# Reviewing a minibinder against a DUF2267 domain-containing protein

The starting design is an 84-residue helical minibinder aimed at a DUF2267 domain-containing protein from Pseudonocardiaceae. All structures and outcomes here are computed, with each change judged from a predicted interface rather than a measurement.

Target: MQEHEIVSAVKQTSGLESDDHAKDATQATLWVLGQRLAGGEPGDVASQLPAGVAEALPTIGEGETFGVEEFYRRVADQEGRGCTQDGAREHARAVVAALKAGISEGEFADLEAQLPNGYGDLLATGPVTEHR

Starting design: SSYLSSEDVRELEEELEEFEEENKNNRINGEALYYILKRIEELDAEDALRLLERLYEFLKENGKHFFQRVVEVEMRKIRAREAQ

Structure prediction before any mutation:
């Protein structure tokens, strides 16, 4: 999957209008995700991503333990641009949707398996946060 | 919690120098950066912030916007640790 395809998918899903902002949101989400994951999973995901995106996914993390609300708070901090926690939630979900479309089904399933049950909000199928 | 000694700070400075040389005019090795940041967290606030400011300037000079923000977030973490 090419970097511009990820950025376009994130813009479309999140409503972000700037390519630079969508890339910032993507990189912020991956950086925080790499803090949460442990073992070989971050490396397996990174191998399926373009280099400019993969570089933001740390692969040697010890797997910090935090819930999905703290995940969103960290994404907001990392993204900057005055991003709120609610905005970061929407951006992070858009990024995960782009990953789901862009990496193998098996690899995405392995990613899901490493996250605790409370992460269902982040991992919800499809791009919609407020669906009926 | 205990912080690293003066000799350990010097060793980390040398590792930071190596990181800077390897990543100058290249994509940032985010894995190496993450490792260095974790080591910096073991320093007292004065030494940690000094090294983070150096790292921030390196990243700024090389136009690495995302990683500049990574370092900014780390600096806030260190300052918050000392604000209590």
């Amino acid at each position: 999957m090419q970097e511009h395809e990820i950025v376009s998918a994130v813009k479309q899903t999140s409503g972000l209008e700037s390519d630079d902002h969508a890339k910032d949101a993507t990189q912020a989400t991956l950086w925080v995700l790499g803090q949460r994951l442990a073992g070989g999973e971050p490396g397996d995901v990174a191998s399926q991503l373009p280099a400019g995106v993969a570089e933001a996914l740390p692969t040697i993390g010890e797997g910090e333990t935090f819930g999905v609300e703290e995940f969103y708070r960290r994404v907001a901090d990392q993204e900057g641009r005055g991003c709120t926690q609610d905005g970061a939630r929407e951006h992070a979900r858009a990024v995960v949707a782009a990953l789901k479309a862009g990496i193998s089904e098996g690899e995405f399933a392995d990613l899901e398996a490493q996250l605790p049950n409370g992460y269902g909000d982040l991992l919800a199928t499809g791009p919609v946060t407020e669906h009926r | 919690s205990s912080y690293l000694s003066s000799e350990d700070v010097r060793e980390l400075e040398e590792e930071l120098e190596e990181f800077e040389e390897e990543n100058k005019n290249n994509r940032i090795n985010g894995e190496a950066l993450y490792y260095i940041l974790k080591r910096i967290e073991e320093l007292d606030a004065e030494d940690a912030l000094r090294l983070l400011e150096r790292l921030y300037e390196f990243l700024k000079e090389n136009g690495k916007h995302f990683f500049q923000r990574v370092v900014e977030v780390e600096m806030r973490k260190i300052r918050a640790r000392e604000a209590q």

The binder docks mainly through helices 2 and 4. Helix 2 follows a target loop: its E31 hydrogen-bonds to target T59, its Y34 lies against target W31, P58 and G61, and its K38 pairs with target E64. On helix 4, F66 nestles among target Q27, A28, W31, A56 and Q78, while F67 meets target E55 and V70 meets target W31. Binder R69, V73 and R76 reach the target's D77–G80 stretch. This design is the first incumbent, the best so far, on which mutants are built.

## Y34I/F67L/V70Y/R76W

My guess from the prediction is that Y34I/F67L/V70Y/R76W greatly weakens binding. The mutant has no reliable docked position. It replaces two interface aromatics, adds bulk beside target W31 and removes the charge that paired with target D77, so no single change can be blamed.

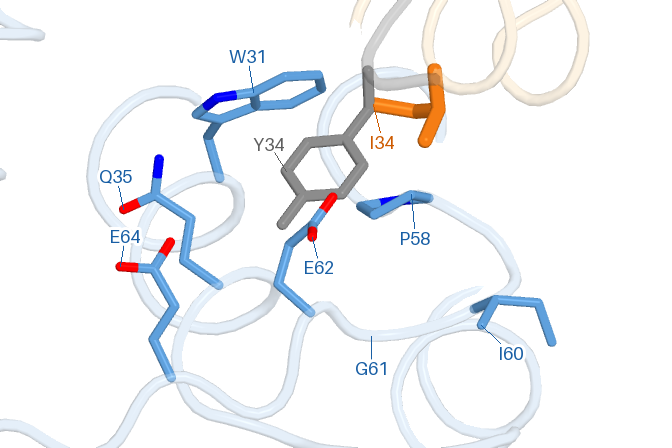
Y34I near target W31, P58 and G61, with the old side chain gray, the new one orange and target residues blue. The close-ups each come from a single predicted structure, whose polar contacts are dashed; the description keeps to bonds found in a majority of the models.

## V70L

The binder is altered by V70L, and its predicted grip loosens sharply. Leucine still touches target W31, but binder Y34 leaves target P58 and G61 for E62, and binder V73 loses target D77. The longer side chain may wedge the surfaces apart.

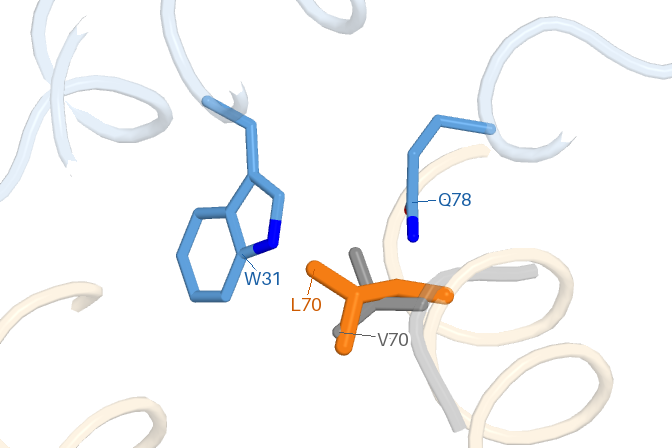
V70L beside target W31 and Q78.

## G30S

G30S, compared with the incumbent, is predicted to enhance affinity. Glycine in helix 2 only grazed target W31 and E55. Serine hydrogen-bonds to the backbone of target E55 and rests against P58, plausibly filling a small polar gap. Binder Y34 trades target P58 and G61 for a hydrogen bond to E64, while binder E31 loses its bond to target T59. G30S carries forward.

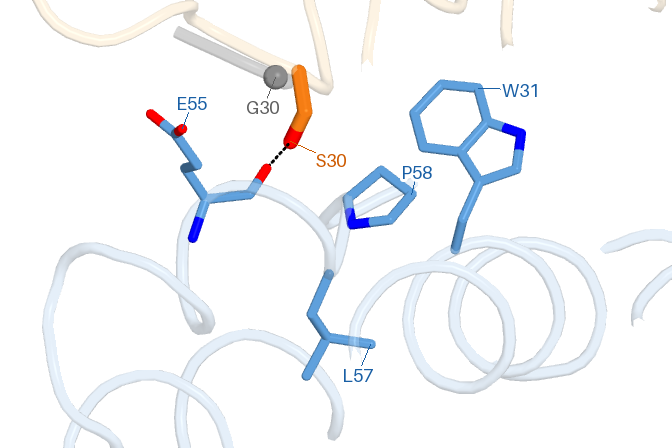
G30S among target W31, E55, L57 and P58.

## E31D/Y34Q/F67Y/R76Y

E31D/Y34Q/F67Y/R76Y likely disfavors complex formation. Binder D31 gains hydrogen bonds to target T59 and I60, binder Y67 bonds to the backbone of target E55, and binder Y76 makes no lasting contact. Binder Q34 gives up tyrosine's contacts with target W31, Q35, I60 and E64 for P58 and E62. The new bonds may not repay the lost ring, though no change is isolated.

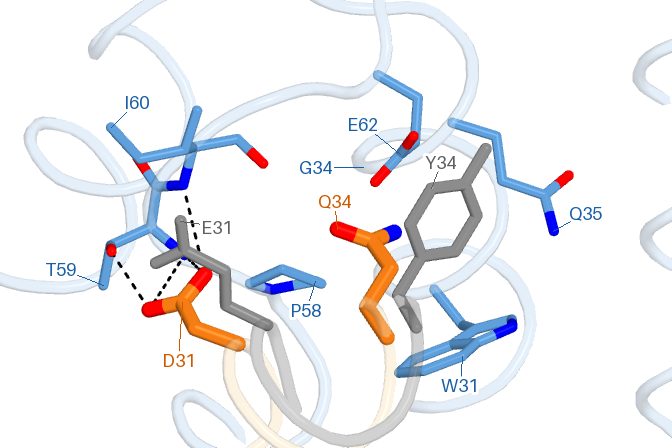
Y34Q and E31D near target W31, P58, T59, I60 and E62.

## F67L

My guess is that F67L weakens predicted binding considerably. Leucine on helix 4 meets target E55 as phenylalanine did, and a few contacts even appear elsewhere. The contacts do not explain this loss.

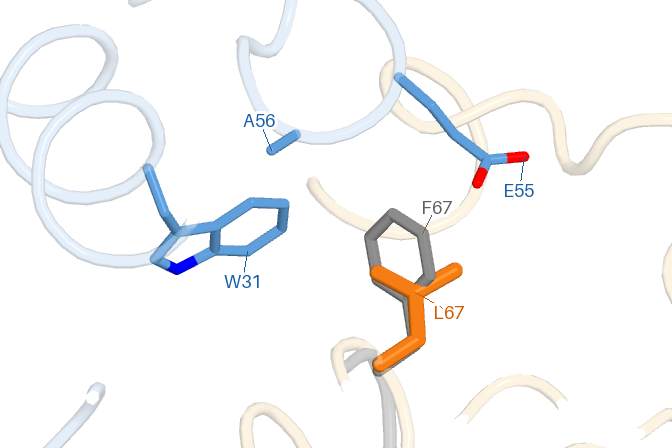
F67L beside target W31, E55 and A56.

## S30F

With S30F, the binder's modelled grip becomes far looser. No trustworthy complex emerges. Phenylalanine cannot make serine's hydrogen bond to the backbone of target E55, and its ring is probably too large for the space beside target P58.

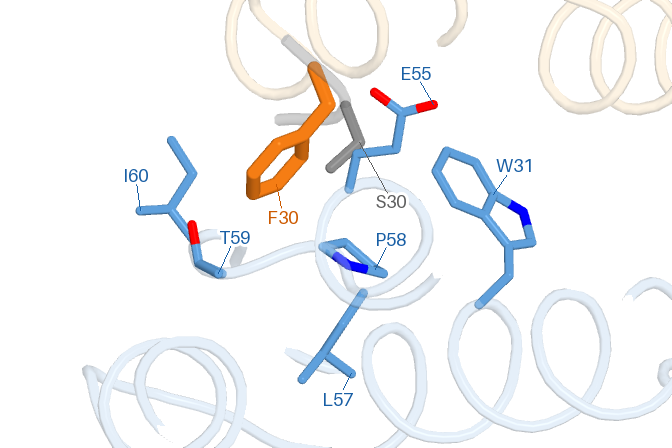
S30F near target W31, E55 and P58.

## V70A

Against the incumbent, V70A is predicted to raise affinity. Alanine keeps the contact with target W31, and binder F67 now reaches that ring too. Binder F66 adds contact with target A28 and a backbone hydrogen bond to Q78, although binder V73 loses Q78. A smaller side chain seems to let helix 4 settle closer, which also fits the leucine result. V70A joins G30S in the incumbent.

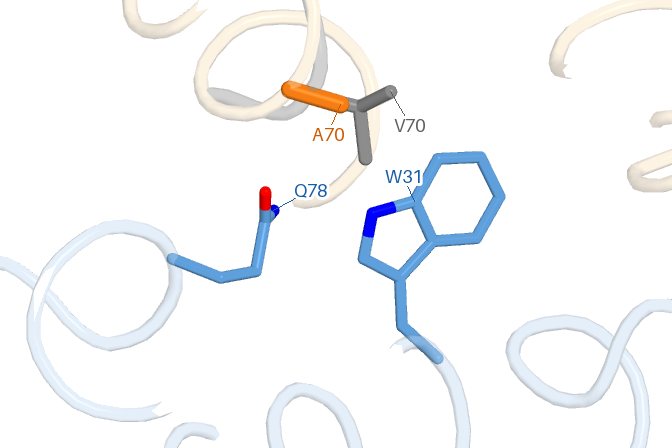
V70A beside target W31 and Q78.

## S30D

S30D likely disfavors complex formation strongly. Aspartate stays against target P58 but loses the hydrogen bond to the backbone of target E55. Binder I28 and K64 also lose their polar links to that glutamate. A carboxylate cannot donate to a backbone carbonyl, and its charge may repel the acidic target residue.

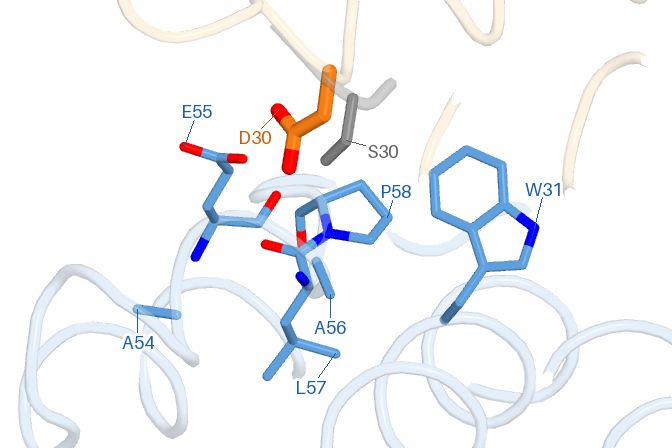
S30D near target E55, A56 and P58.

## I28R

My reading of the prediction is that I28R severely weakens binding. Isoleucine, in the binder loop before helix 2, lay against target E55 and bonded to it through its own backbone. With arginine, no dependable pose remains. Despite a charge that complements glutamate, the long side chain may crowd or distort the loop.

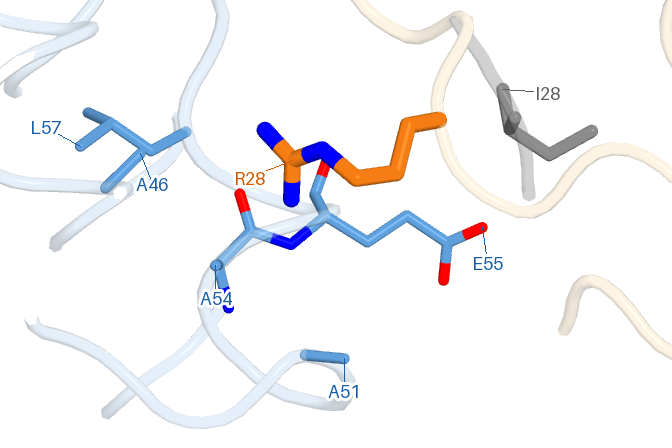
I28R laid onto the earlier design's pose, near target A51, A54 and E55.

## Y34I

The binder is altered by Y34I alone, and its expected hold slackens greatly. Tyrosine spanned target W31, Q35 and I60 and hydrogen-bonded to E64. Isoleucine keeps target W31 and picks up P58 and E62, but loses the rest. As the glutamine mutant suggested, this position appears to need both a broad ring and a far-reaching hydroxyl.

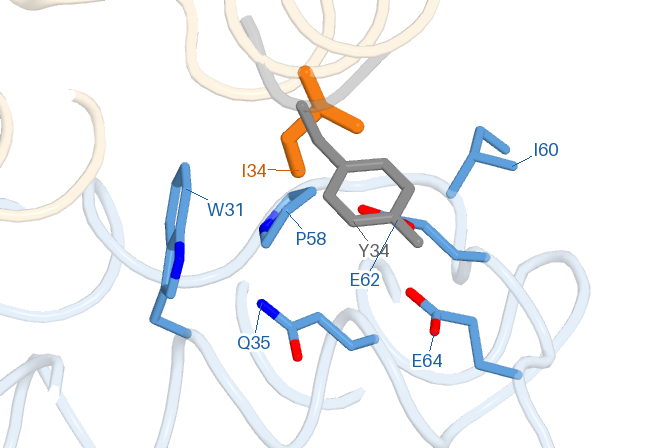
Y34I among target W31, Q35, P58, I60 and E64.

## F66G

F66G is predicted to reduce affinity far below the incumbent's. Phenylalanine filled the hollow formed by target Q27, A28, W31, A56 and Q78, whereas the mutant cannot be placed with confidence. Glycine presumably leaves that hollow empty and may also destabilize helix 4.

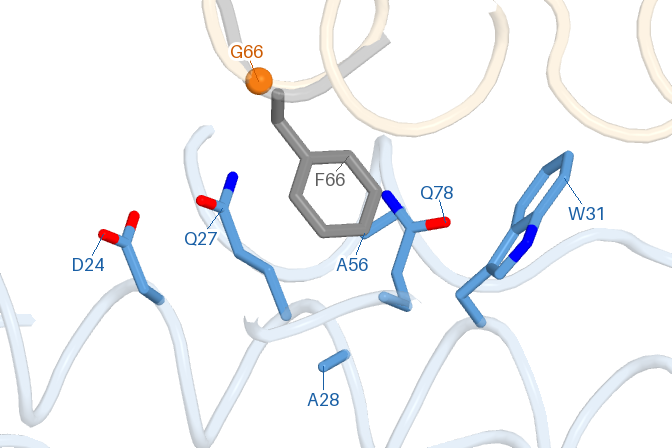
F66G laid onto the earlier design's pose, near target Q27, A28, W31, A56 and Q78.

## I28V/L37Y/K64R/A70I

I28V/L37Y/K64R/A70I likely works heavily against complex formation. Binder R64 preserves the salt bridge to target E55, but binder V28 and Y37 make no lasting contact, and binder K38 loses target E64. Binder I70 still meets target W31. Its bulk is a suspect, given the leucine result, but the changes cannot be separated.

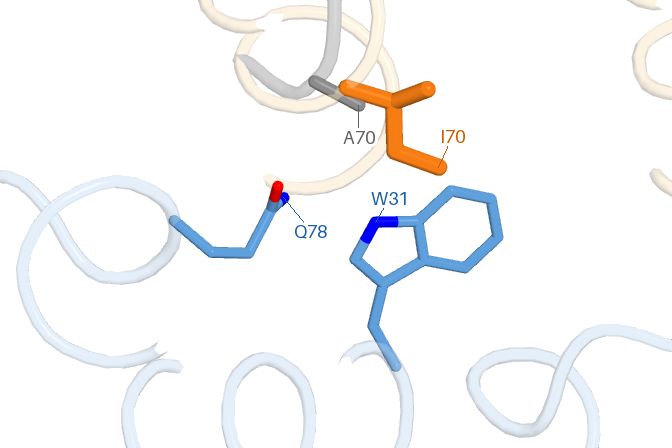
A70I beside target W31 and Q78.

## L37H

My guess is that L37H costs a great deal of predicted binding strength. Leucine on helix 2 only brushed target W31, and histidine makes no lasting contact. Binder I28 and K64 lose their polar links to target E55, and binder S30 leaves target P58. Leucine may support the binder's own packing, which a polar ring could disturb.

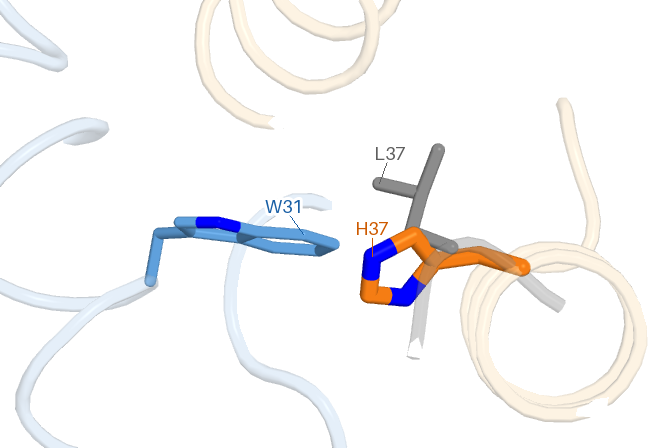
L37H near target W31.

## F66R

F66R alters the binder and loosens its computed grip drastically. Again, no credible docking survives the loss of the ring that sat against target A28, W31 and A56. Arginine is large but flexible and charged, so together with glycine it suggests that this hollow needs nonpolar bulk.

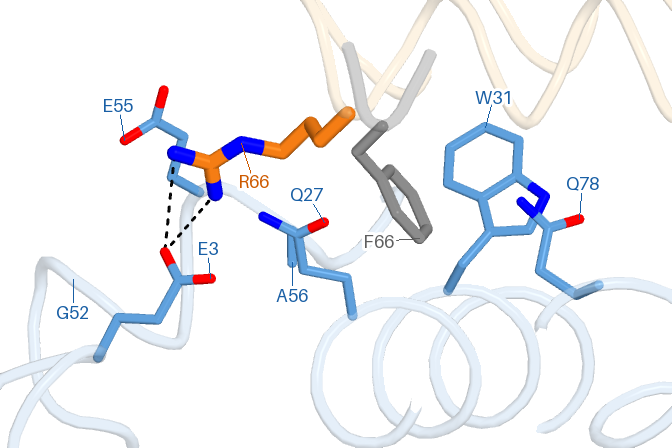
F66R near target Q27, W31, A56 and Q78.

## I28V/E31S/N62E/K77Y

Relative to the incumbent, I28V/E31S/N62E/K77Y is predicted to enhance affinity. Binder E31 touched target P58 and hydrogen-bonded to T59. Serine bonds to both the side chain and backbone of target T59 and rests on I60, so a short hydroxyl may suit this loop.

Binder V28 and K64 let go of target E55, while binder R27 forms a salt bridge to it and binder L37 settles onto target W31. Binder positions 62 and 77 have no lasting target contact before or after. No single change earns the credit, and all four carry forward.

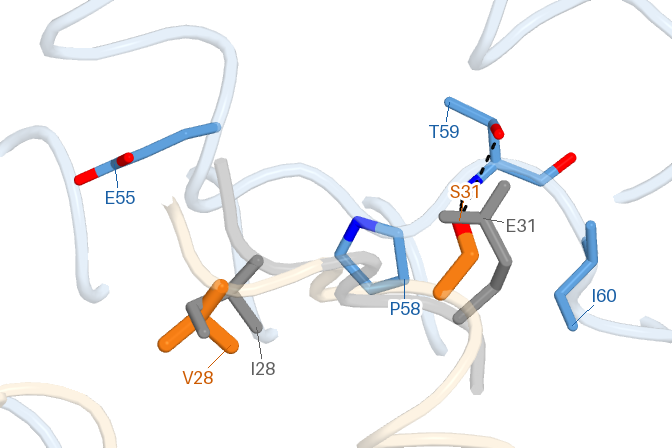
E31S and I28V near target E55, P58, T59 and I60.

## D8Q

D8Q likely leaves complex formation about the same. Neither side chain, on binder helix 1, engages the target. Binder R27 gains contact with target A51 and binder Y35 with target I60, to no apparent benefit. The incumbent stays.

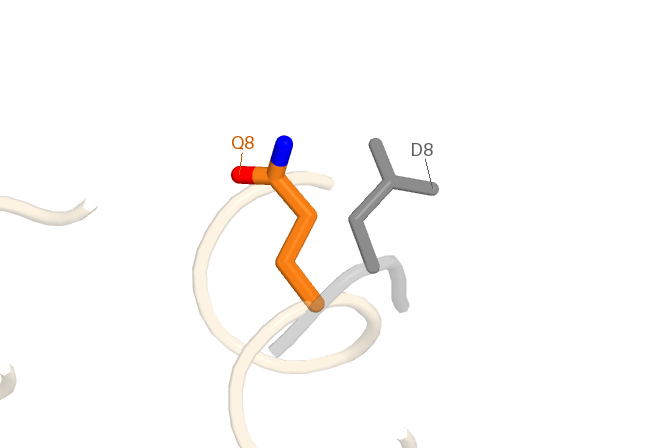
D8Q, with no target residue close enough to be drawn.

## The resulting design

The best design carries I28V/G30S/E31S/N62E/V70A/K77Y. It is predicted to bind far better than the start, with a confidently modelled interface.

Final design: SSYLSSEDVRELEEELEEFEEENKNNRVNSSALYYILKRIEELDAEDALRLLERLYEFLKEEGKHFFQRAVEVEMRYIRAREAQ

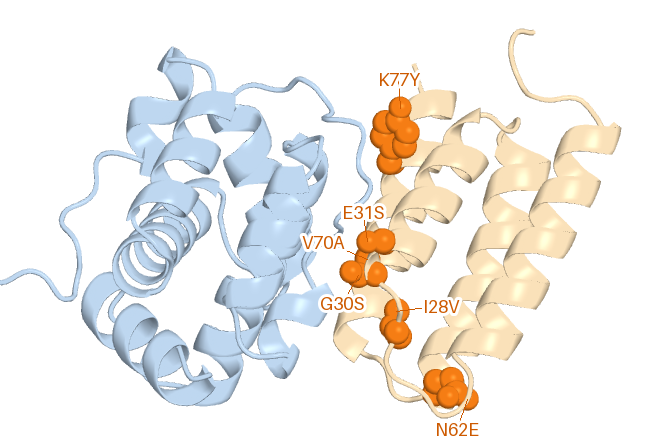
The final complex, with the target pale blue, the binder pale orange and side chains that differ from the start as orange spheres.

## What this target wants

The predictions favor a binder that surrounds target W31, as binder S30, L33, Y34, L37, F66, F67 and A70 do. Of the residues tried, they prefer phenylalanine at binder 66 and 67, leucine at 37 and tyrosine at 34, whose hydroxyl reaches target E64. Binder 70 does best small, apparently leaving room for its aromatic neighbors.

Along the target's E55–I60 stretch, the predictions favor short hydrogen-bond donors: serine at binder 30 and, less certainly, at 31. Binder R27 and K38 pair with target E55 and E64, and binder R69 bonds to the backbone of target Q78, though none of these three was varied.

The predictions disfavor bulk at binder 30 or 70, negative charge at 30, arginine at 28, histidine at 37 and removal of the rings at 34, 66 or 67. Binder 28 can take valine, at least alongside other changes, so its direct contact with the target appears dispensable.